An arginine closes the sequence of this target, an SMI1/KNR4 family protein from Collinsella aerofaciens. Its long, positively charged side chain shares the binding site with several loops and a patch of nonpolar strand residues.

Target sequence: MSDVYQGLSGLPNFRCLGAADSGAITEAEAKLGLSFSKEYRSYLESCSFASVNGHELTGICKSPRLDVVGATRAERGNWPDIDPAWYVLERTGVDGIVAWQDADGIVYFSIPGSGYMVVCDSLLEYVKR

The starting design is a 67-residue minibinder that meets this site with two helices: QNEIKKIIKTLKKFLKILLKFYRKYKKLLNKSANKSAVRPILQMMIEMILQVRRLIKYYEKELKLQQ

Co-folded model of the target and the binder:
Amino acid sequence: MSDVYQGLSGLPNFRCLGAADSGAITEAEAKLGLSFSKEYRSYLESCSFASVNGHELTGICKSPRLDVVGATRAERGNWPDIDPAWYVLERTGVDGIVAWQDADGIVYFSIPGSGYMVVCDSLLEYVKR
Amino acid sequence: QNEIKKIIKTLKKFLKILLKFYRKYKKLLNKSANKSAVRPILQMMIEMILQVRRLIKYYEKELKLQQ
Repeated sequence: MSDVYQGLSGLPNFRCLGAADSGAITEAEAKLGLSFSKEYRSYLESCSFASVNGHELTGICKSPRLDVVGATRAERGNWPDIDPAWYVLERTGVDGIVAWQDADGIVYFSIPGSGYMVVCDSLLEYVKR
Repeated sequence: QNEIKKIIKTLKKFLKILLKFYRKYKKLLNKSANKSAVRPILQMMIEMILQVRRLIKYYEKELKLQQ
């Protein structure tokens, strides 16, 4: 049982689409030129997309806004000096703030006009906020 | 049903106020020579705004379930 799935399922308003295919996850990493964190990969292996506790996470899905490849490519265009190893975890919908994650699971905000900041060190800690 | 609509309206008014303060504070912080010292405050404001939005979404879902 995935610790990530258990943590997500215990939070309010958890909704999850079926697991993403392992090949699709690997393909997304290749398209972006980066590695997902173990936590984010485990999340995708349980949920191709999830919303929980007021968050809409990226995933492997047809919606360009929520697809991790589409969202990351779009936001790399908006944030030209972003670390190429960061993928979009959530487009918050507040003031253009974007949540990113790296392969170690660290979560960052990019804030228009104010640069970047570390938020927390895991997906589960992020969605509890 | 009327209570939930009233709660949503109040939360939306509160969110507008929070966003006004956030935008003013962001402008003041961007002019600061010591931006790294004030970063945690901006993060707290962002998290507060997101928490209020989460409450609004919760009550909007509750309203739909009652219809």

All structures here are computed, and every effect on binding comes from calculation, with nothing measured in a lab. Each design makes one swap in the baseline, the best binder found so far.

## Ile49Met

What happens when Ile49, on the binder's second helix, becomes methionine?

Prediction: Ile49Met ranks higher and becomes the baseline. Both side chains rest against the target's Val94, so the differences lie elsewhere. Binder Leu19 and Arg23 gain packing and a salt bridge, respectively, with target Asp95, and binder Leu50 reaches target Thr92. Binder Tyr22 loses its hydrogen bond to Asp95, and binder Glu47 its packing against target Arg129. The flexible, unbranched methionine may let the helices settle differently.

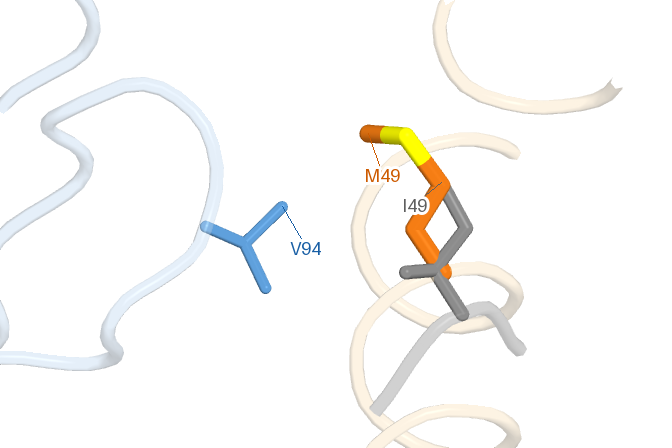
Ile49Met beside target Val94, with the old side chain in gray, the new one in orange and the target in blue. Here and below, any dashes link polar atoms that lie close in one sampled model; the text goes by what most predictions agree on, which may be fewer bonds.

## Lys61Ser

Does a short serine in place of Lys61, late in the second helix, make a difference?

Prediction: Lys61Ser ranks about the same, so the baseline stands. The lysine only grazes target Asn13 and Arg15. Serine makes a hydrogen bond to Arg15, but such a bond may gain little over those both groups can make with water.

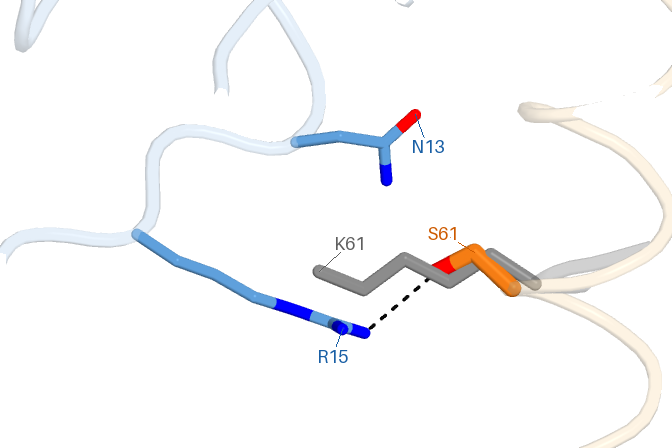
Lys61Ser with target Asn13 and Arg15.

## Arg53Met

How does the second helix fare with methionine in place of Arg53?

Prediction: Arg53Met is predicted to bind far more weakly and is dropped. The arginine hydrogen-bonds to the backbone of target Thr92 and lies against Val94. Methionine is also long, but lacks the charged, hydrogen-bonding tip. That loss is a plausible cause, although the variant has no reliable modelled pose to inspect.

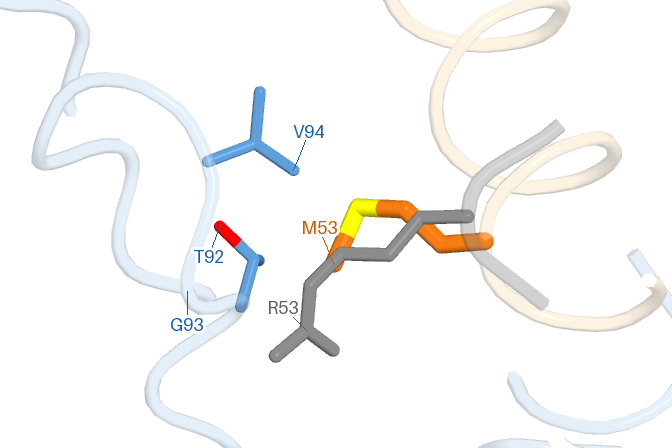
Arg53Met laid onto the earlier design's pose, near target Thr92, Gly93 and Val94.

## Lys26Gly

What if Lys26, on the binder's first helix, becomes glycine?

Prediction: The effect of Lys26Gly is negative, and lysine stays. On the target, lysine forms a salt bridge with Asp95, hydrogen-bonds to the Pro112 backbone and leans on Ser114. Glycine holds no lasting contact, and binder Asn30 also loses its hydrogen bond to Ser114. These losses probably explain the result, perhaps along with glycine's tendency to loosen helices.

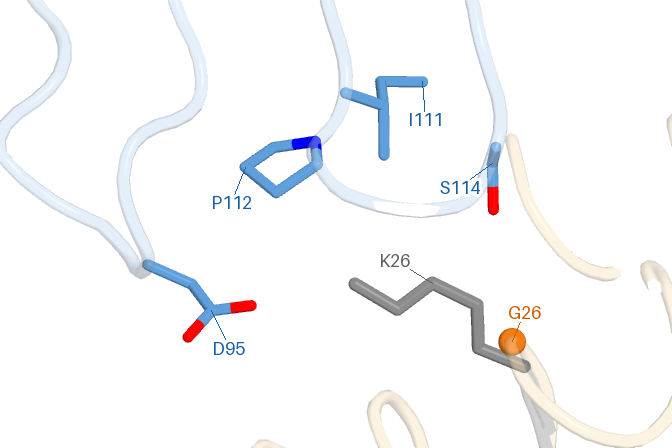
Lys26Gly with target Asp95, Ile111, Pro112 and Ser114.

## Leu42Met

Does it matter whether binder position 42, on the second helix, holds leucine or methionine?

Prediction: Leu42Met leaves predicted binding essentially unchanged and is not kept. Either side chain merely brushes target Ser114 and Met117, so the swap trades one loose contact for another.

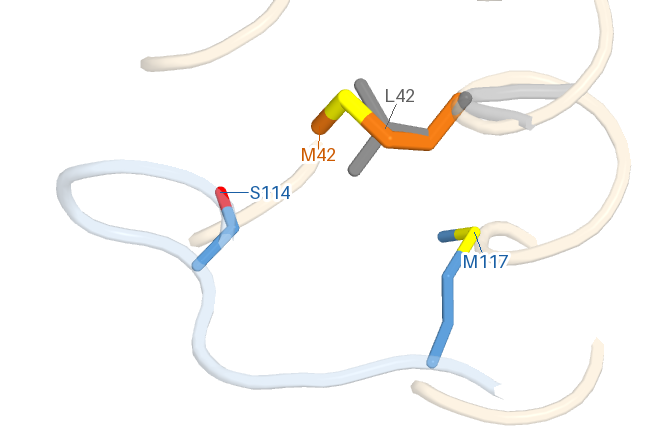
Leu42Met near target Ser114 and Met117.

## Gln43Tyr

What does an aromatic tyrosine do in place of the second helix's Gln43?

Prediction: Gln43Tyr ranks level with the baseline, which keeps its glutamine. Both residues lie against target Met117. Elsewhere, binder Lys61 gains a hydrogen bond to target Ser51, while binder Lys26 and Asn30 lose touch with target Ser114, and binder Arg39 with Met117. The rearrangement appears to bring no net benefit.

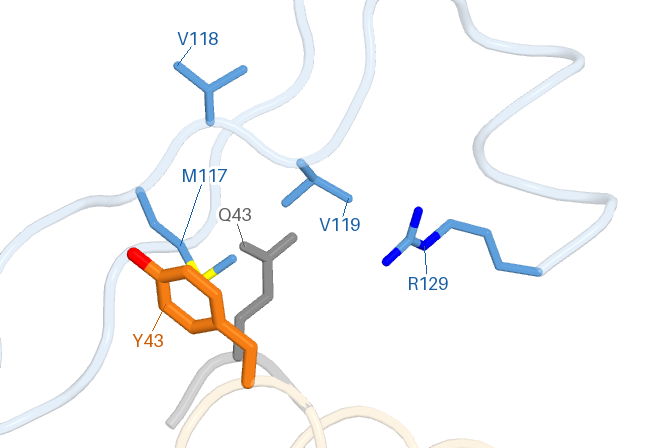
Gln43Tyr with target Met117, Val118, Val119 and Arg129.

## Lys26Phe

How does phenylalanine compare with the binder's Lys26?

Prediction: Lys26Phe ranks lower and is set aside. The ring settles against target Gly113 and Ser114, but cannot reproduce lysine's bonds to Asp95 and Pro112. Binder Tyr22, Asn30 and Arg39 also lose contacts, though binder Arg53 gains a hydrogen bond to the target's Gly93 backbone. Together with the glycine result, this suggests that the position needs lysine's charged tip more than bulk.

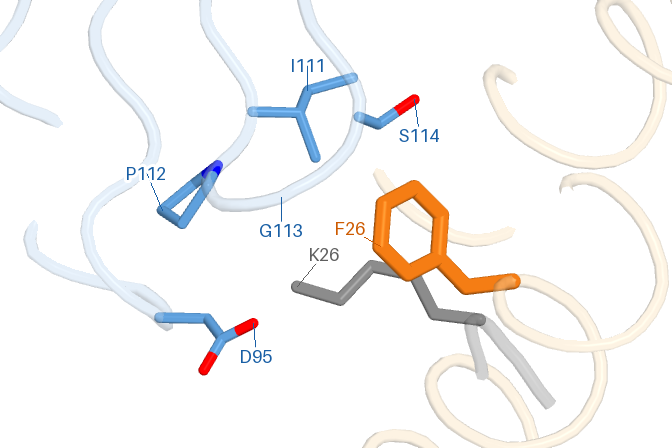
Lys26Phe with target Asp95, Ile111, Pro112, Gly113 and Ser114.

## Tyr22Ile

What follows when Tyr22, on the first helix, becomes isoleucine?

Prediction: Tyr22Ile is predicted to destabilize the complex severely, so tyrosine remains. Its ring lies against target Asp95, whereas the isoleucine variant cannot be placed on the target with confidence. A shorter, branched side chain may fail to fill the ring's space, but the contacts alone do not explain so large a drop.

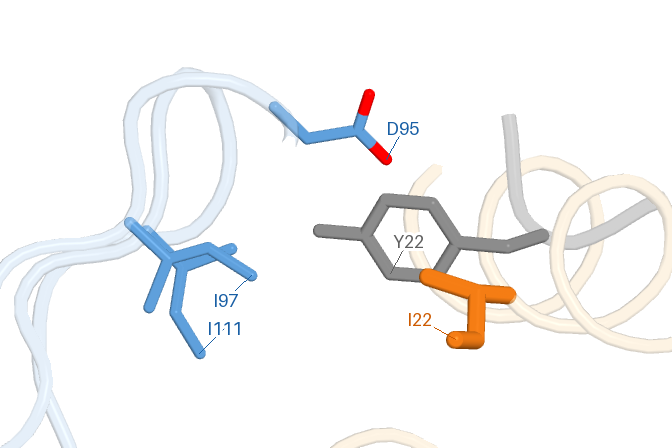
Tyr22Ile with target Asp95, Ile97 and Ile111.

## Arg53Lys

What changes if the binder's Arg53 becomes lysine?

Prediction: Arg53Lys has a neutral predicted effect, and arginine is retained. Lysine still lies against target Val94, adds packing with Gly93, and moves the backbone hydrogen bond from Thr92 to Gly93. Given methionine's poor showing, a positive, hydrogen-bonding tip seems to be what this target loop favors.

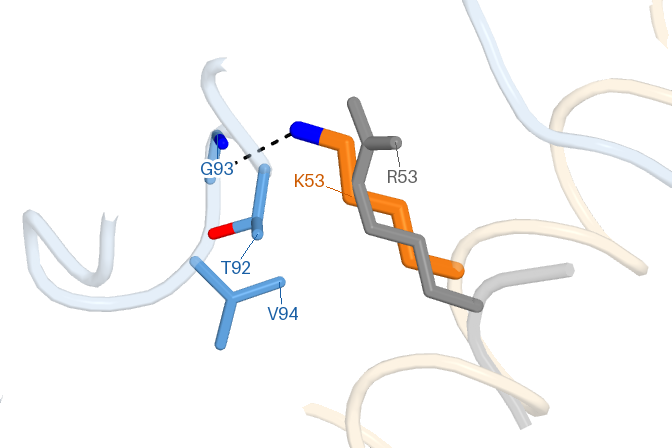
Arg53Lys beside target Thr92, Gly93 and Val94.

## Tyr58Phe

What is the effect of turning Tyr58, on the second helix, into phenylalanine?

Prediction: With Tyr58Phe, predicted binding is about the same and the baseline holds. Removing the hydroxyl turns a glancing contact with target Asn13 into closer packing, which apparently counts for little.

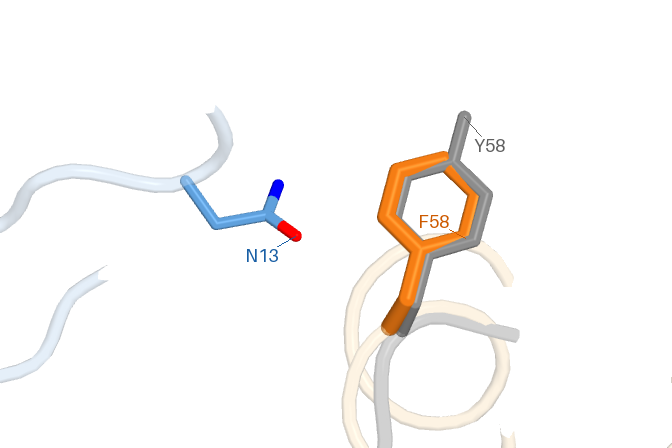
Tyr58Phe next to target Asn13.

## Glu47Asp

Does shortening the second helix's Glu47 to aspartate change anything?

Prediction: Glu47Asp ranks alongside the baseline and is not adopted. Either acid forms a salt bridge with target Arg129, which probably explains the tie. Binder Arg53 also picks up a hydrogen bond to the target's Gly93 backbone, without evident benefit.

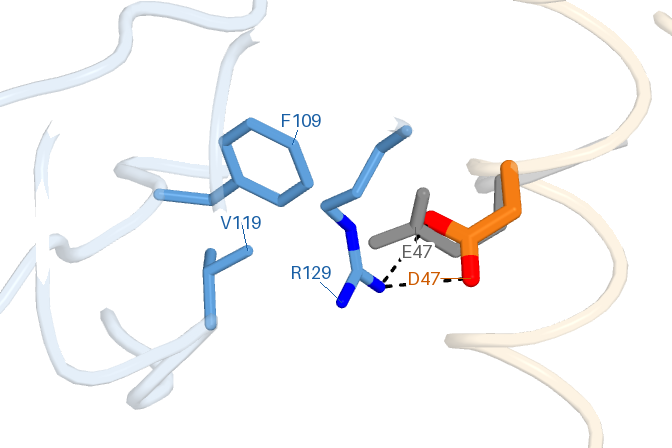
Glu47Asp with target Phe109, Val119 and Arg129.

## Glu47Phe

And if the same Glu47 becomes phenylalanine?

Prediction: Glu47Phe is predicted to bind more tightly, and it joins Ile49Met in the baseline. The salt bridge disappears, but the ring nestles against target Phe109, Val119, Tyr126 and Arg129. Binder Gln43 also gains packing with Val119 and hydrogen bonds to Arg129 and the target's Val118 backbone. Covering this largely nonpolar patch, with the accompanying Gln43 contacts, seems to be worth more than pairing with the arginine's charge.

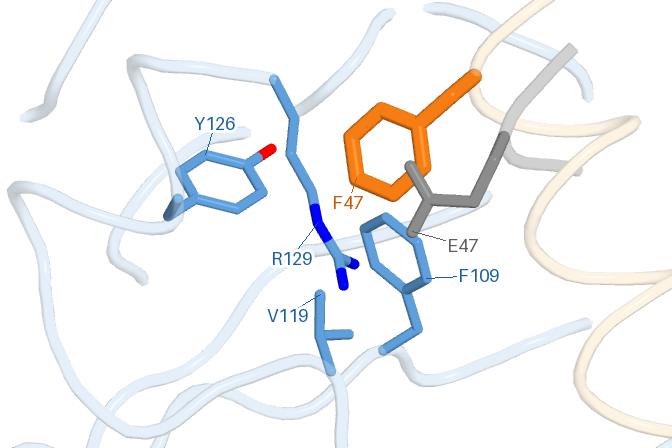
Glu47Phe among target Phe109, Val119, Tyr126 and Arg129.

## Arg54Phe

What does phenylalanine do further along that helix, in place of Arg54?

Prediction: Arg54Phe ranks far lower and is discarded. The arginine lies against target Gly54 and His55, and hydrogen-bonds to His55 and the backbones of Asn53 and Arg129. A phenyl ring cannot supply those bonds. This is a likely reason, though no dependable pose emerges for the variant.

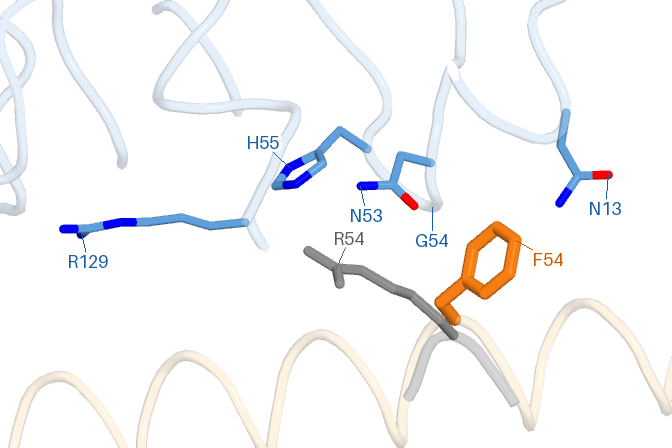
Arg54Phe laid onto the earlier design's pose, with target Asn13, Asn53, Gly54, His55 and Arg129.

## Leu50Met

How does methionine fare in place of Leu50, midway along the second helix?

Prediction: Leu50Met is predicted to stabilize the complex and is carried forward. Leucine touches target Thr92 and Val94, while methionine keeps only Thr92. Around it, binder Tyr22 reaches target Ile97 and binder Phe47 reaches target His55. Binder Arg54 trades a backbone hydrogen bond with target Arg129 for one with Gly54. As at position 49, the benefit may come from how other residues settle.

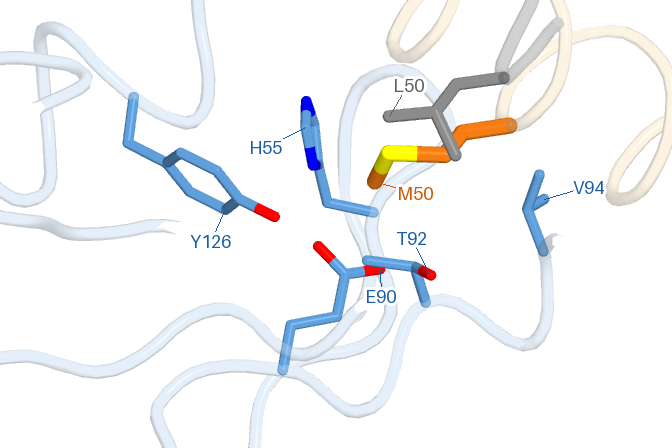
Leu50Met with target His55, Glu90, Thr92, Val94 and Tyr126.

## Lys57Arg

Is arginine any different from lysine at binder position 57, on the second helix?

Prediction: Lys57Arg makes no clear difference to predicted binding, so lysine stays. Lysine has no stable partner on the target. Arginine forms a salt bridge with target Glu56 but also approaches the target's positive Arg65, and the attraction and repulsion may cancel.

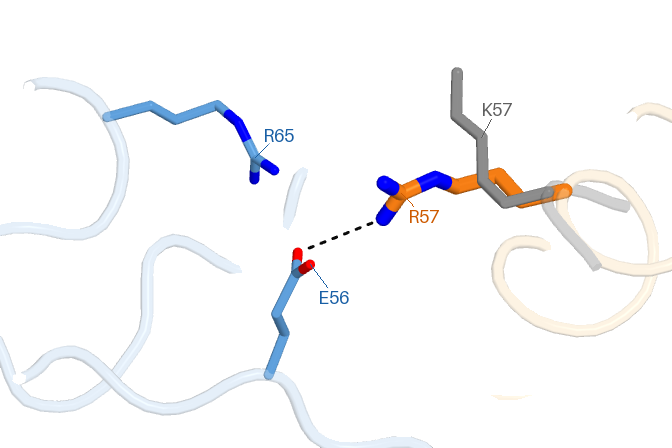
Lys57Arg near target Glu56 and Arg65.

## Phe47Leu

What happens when the binder's Phe47 becomes leucine?

Prediction: Predicted binding is weaker with Phe47Leu, and the ring is kept. Leucine still meets target Phe109 and Arg129, but no longer His55, Val119 or Tyr126. Binder Leu19 and Arg23 let go of target Asp95, although binder Tyr22 regains its hydrogen bond there, and binder Arg54 loses its bond to target Gly54. The patch appears to reward the ring's breadth as well as its nonpolar character.

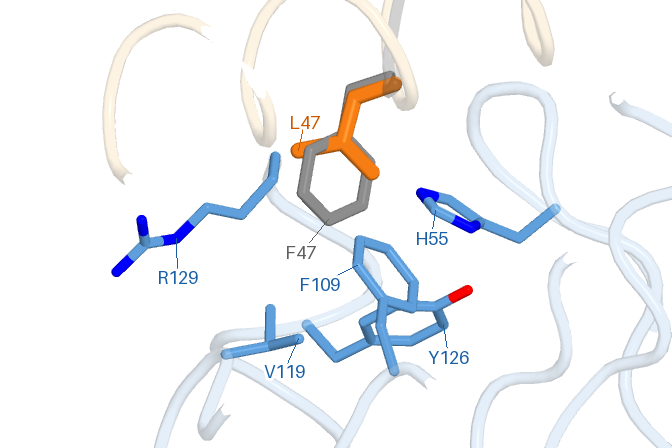
Phe47Leu among target His55, Phe109, Val119, Tyr126 and Arg129.

## Met44Asp

What does a negatively charged aspartate do in place of the second helix's Met44?

Prediction: Met44Asp ranks about even and is not taken up. Methionine only skims target Arg129, whereas aspartate forms a salt bridge with it. The cost of pulling water away from the charges may offset their attraction.

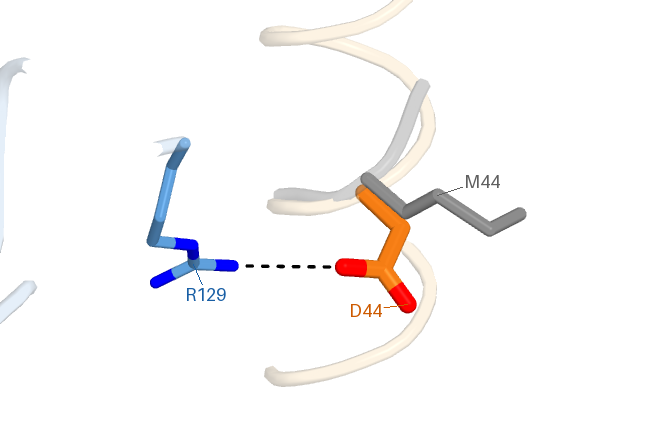
Met44Asp beside target Arg129.

## Arg53Asp

What if the binder's Arg53 becomes aspartate, reversing its charge?

Prediction: The predicted effect of Arg53Asp is strongly negative, so arginine stays. In this baseline it hydrogen-bonds to the target's Gly93 backbone and lies against Gly93 and Val94. Aspartate instead pairs with target Arg129 in a changed pose, and binder Met49 loses Val94. A short acid cannot donate that hydrogen bond, which fits the preference for a long, positive side chain inferred from methionine and lysine.

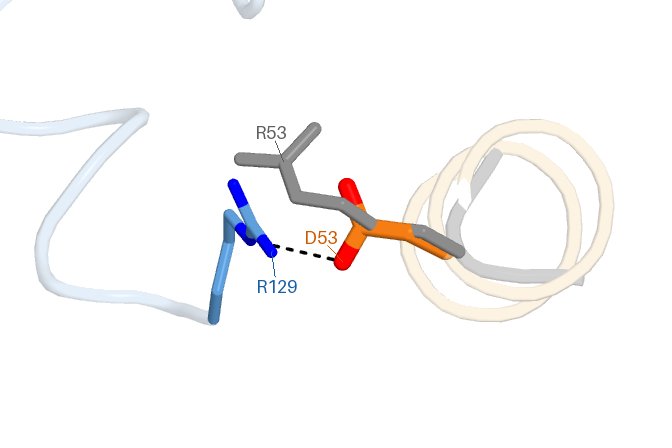
Arg53Asp near target Arg129, with the old binder laid onto the new pose.

## Gln43Ile

How does nonpolar isoleucine compare with the binder's Gln43?

Prediction: Gln43Ile is predicted to bind about as tightly, leaving the baseline as it is. Isoleucine keeps the packing with target Val119 but gives up Met117 and the hydrogen bonds to Val118 and Arg129. Binder Leu42 now meets Met117, and at target Asp95, binder Tyr22 gains a hydrogen bond as Leu19 loses contact. These exchanges may roughly balance.

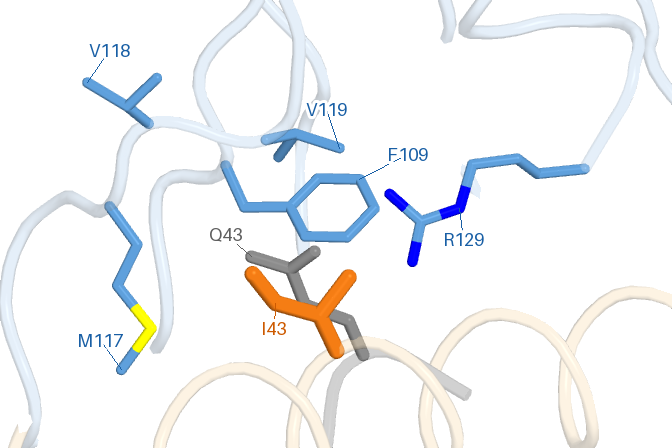
Gln43Ile with target Phe109, Met117, Val118, Val119 and Arg129.

## What this target wants

The best design combines Ile49Met, Glu47Phe and Leu50Met. It ranks far higher than the starting design, and its interface is modelled with confidence.

Final sequence: QNEIKKIIKTLKKFLKILLKFYRKYKKLLNKSANKSAVRPILQMMIFMMMQVRRLIKYYEKELKLQQ

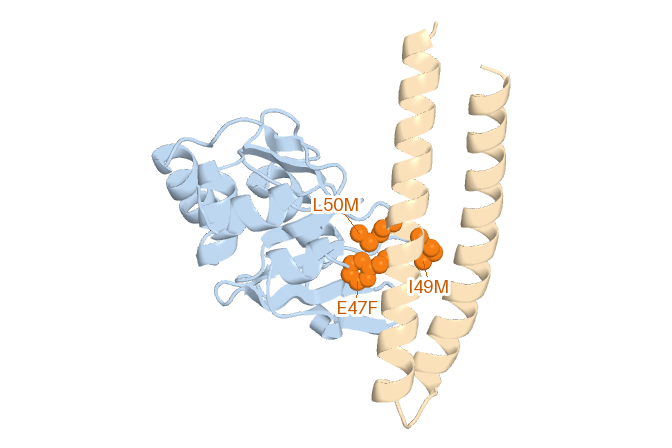
The whole final complex, with the target in pale blue, the binder in pale orange and the side chains that differ from the start as orange spheres.

The predictions favor a nonpolar center on the binder's second helix. Ile46 covers target Ile97, Phe109 and Ile111, while an aromatic ring at binder position 47 spreads over target His55, Phe109, Val119, Tyr126 and Arg129. Methionines at binder positions 49 and 50, against target Val94 and Thr92, are preferred to the original branched residues.

Beside that center, they favor long, positive side chains. Arginine or lysine suits binder position 53, facing the backbone around target Gly93. Binder Arg54 ends up bonded to the target's Gly54 backbone and salt-bridged to its Glu56 and Glu90. On the first helix, the predictions favor keeping Tyr22 and Lys26, which surround target Asp95 together with binder Leu19 and Arg23.

The swaps tried at binder positions 42, 43, 44, 57, 58 and 61 change little, even when they add a salt bridge or hydrogen bond. The predictions argue against removing the positive side chains at binder positions 26, 53 and 54, and against replacing the rings at 22 and 47 with smaller aliphatic groups.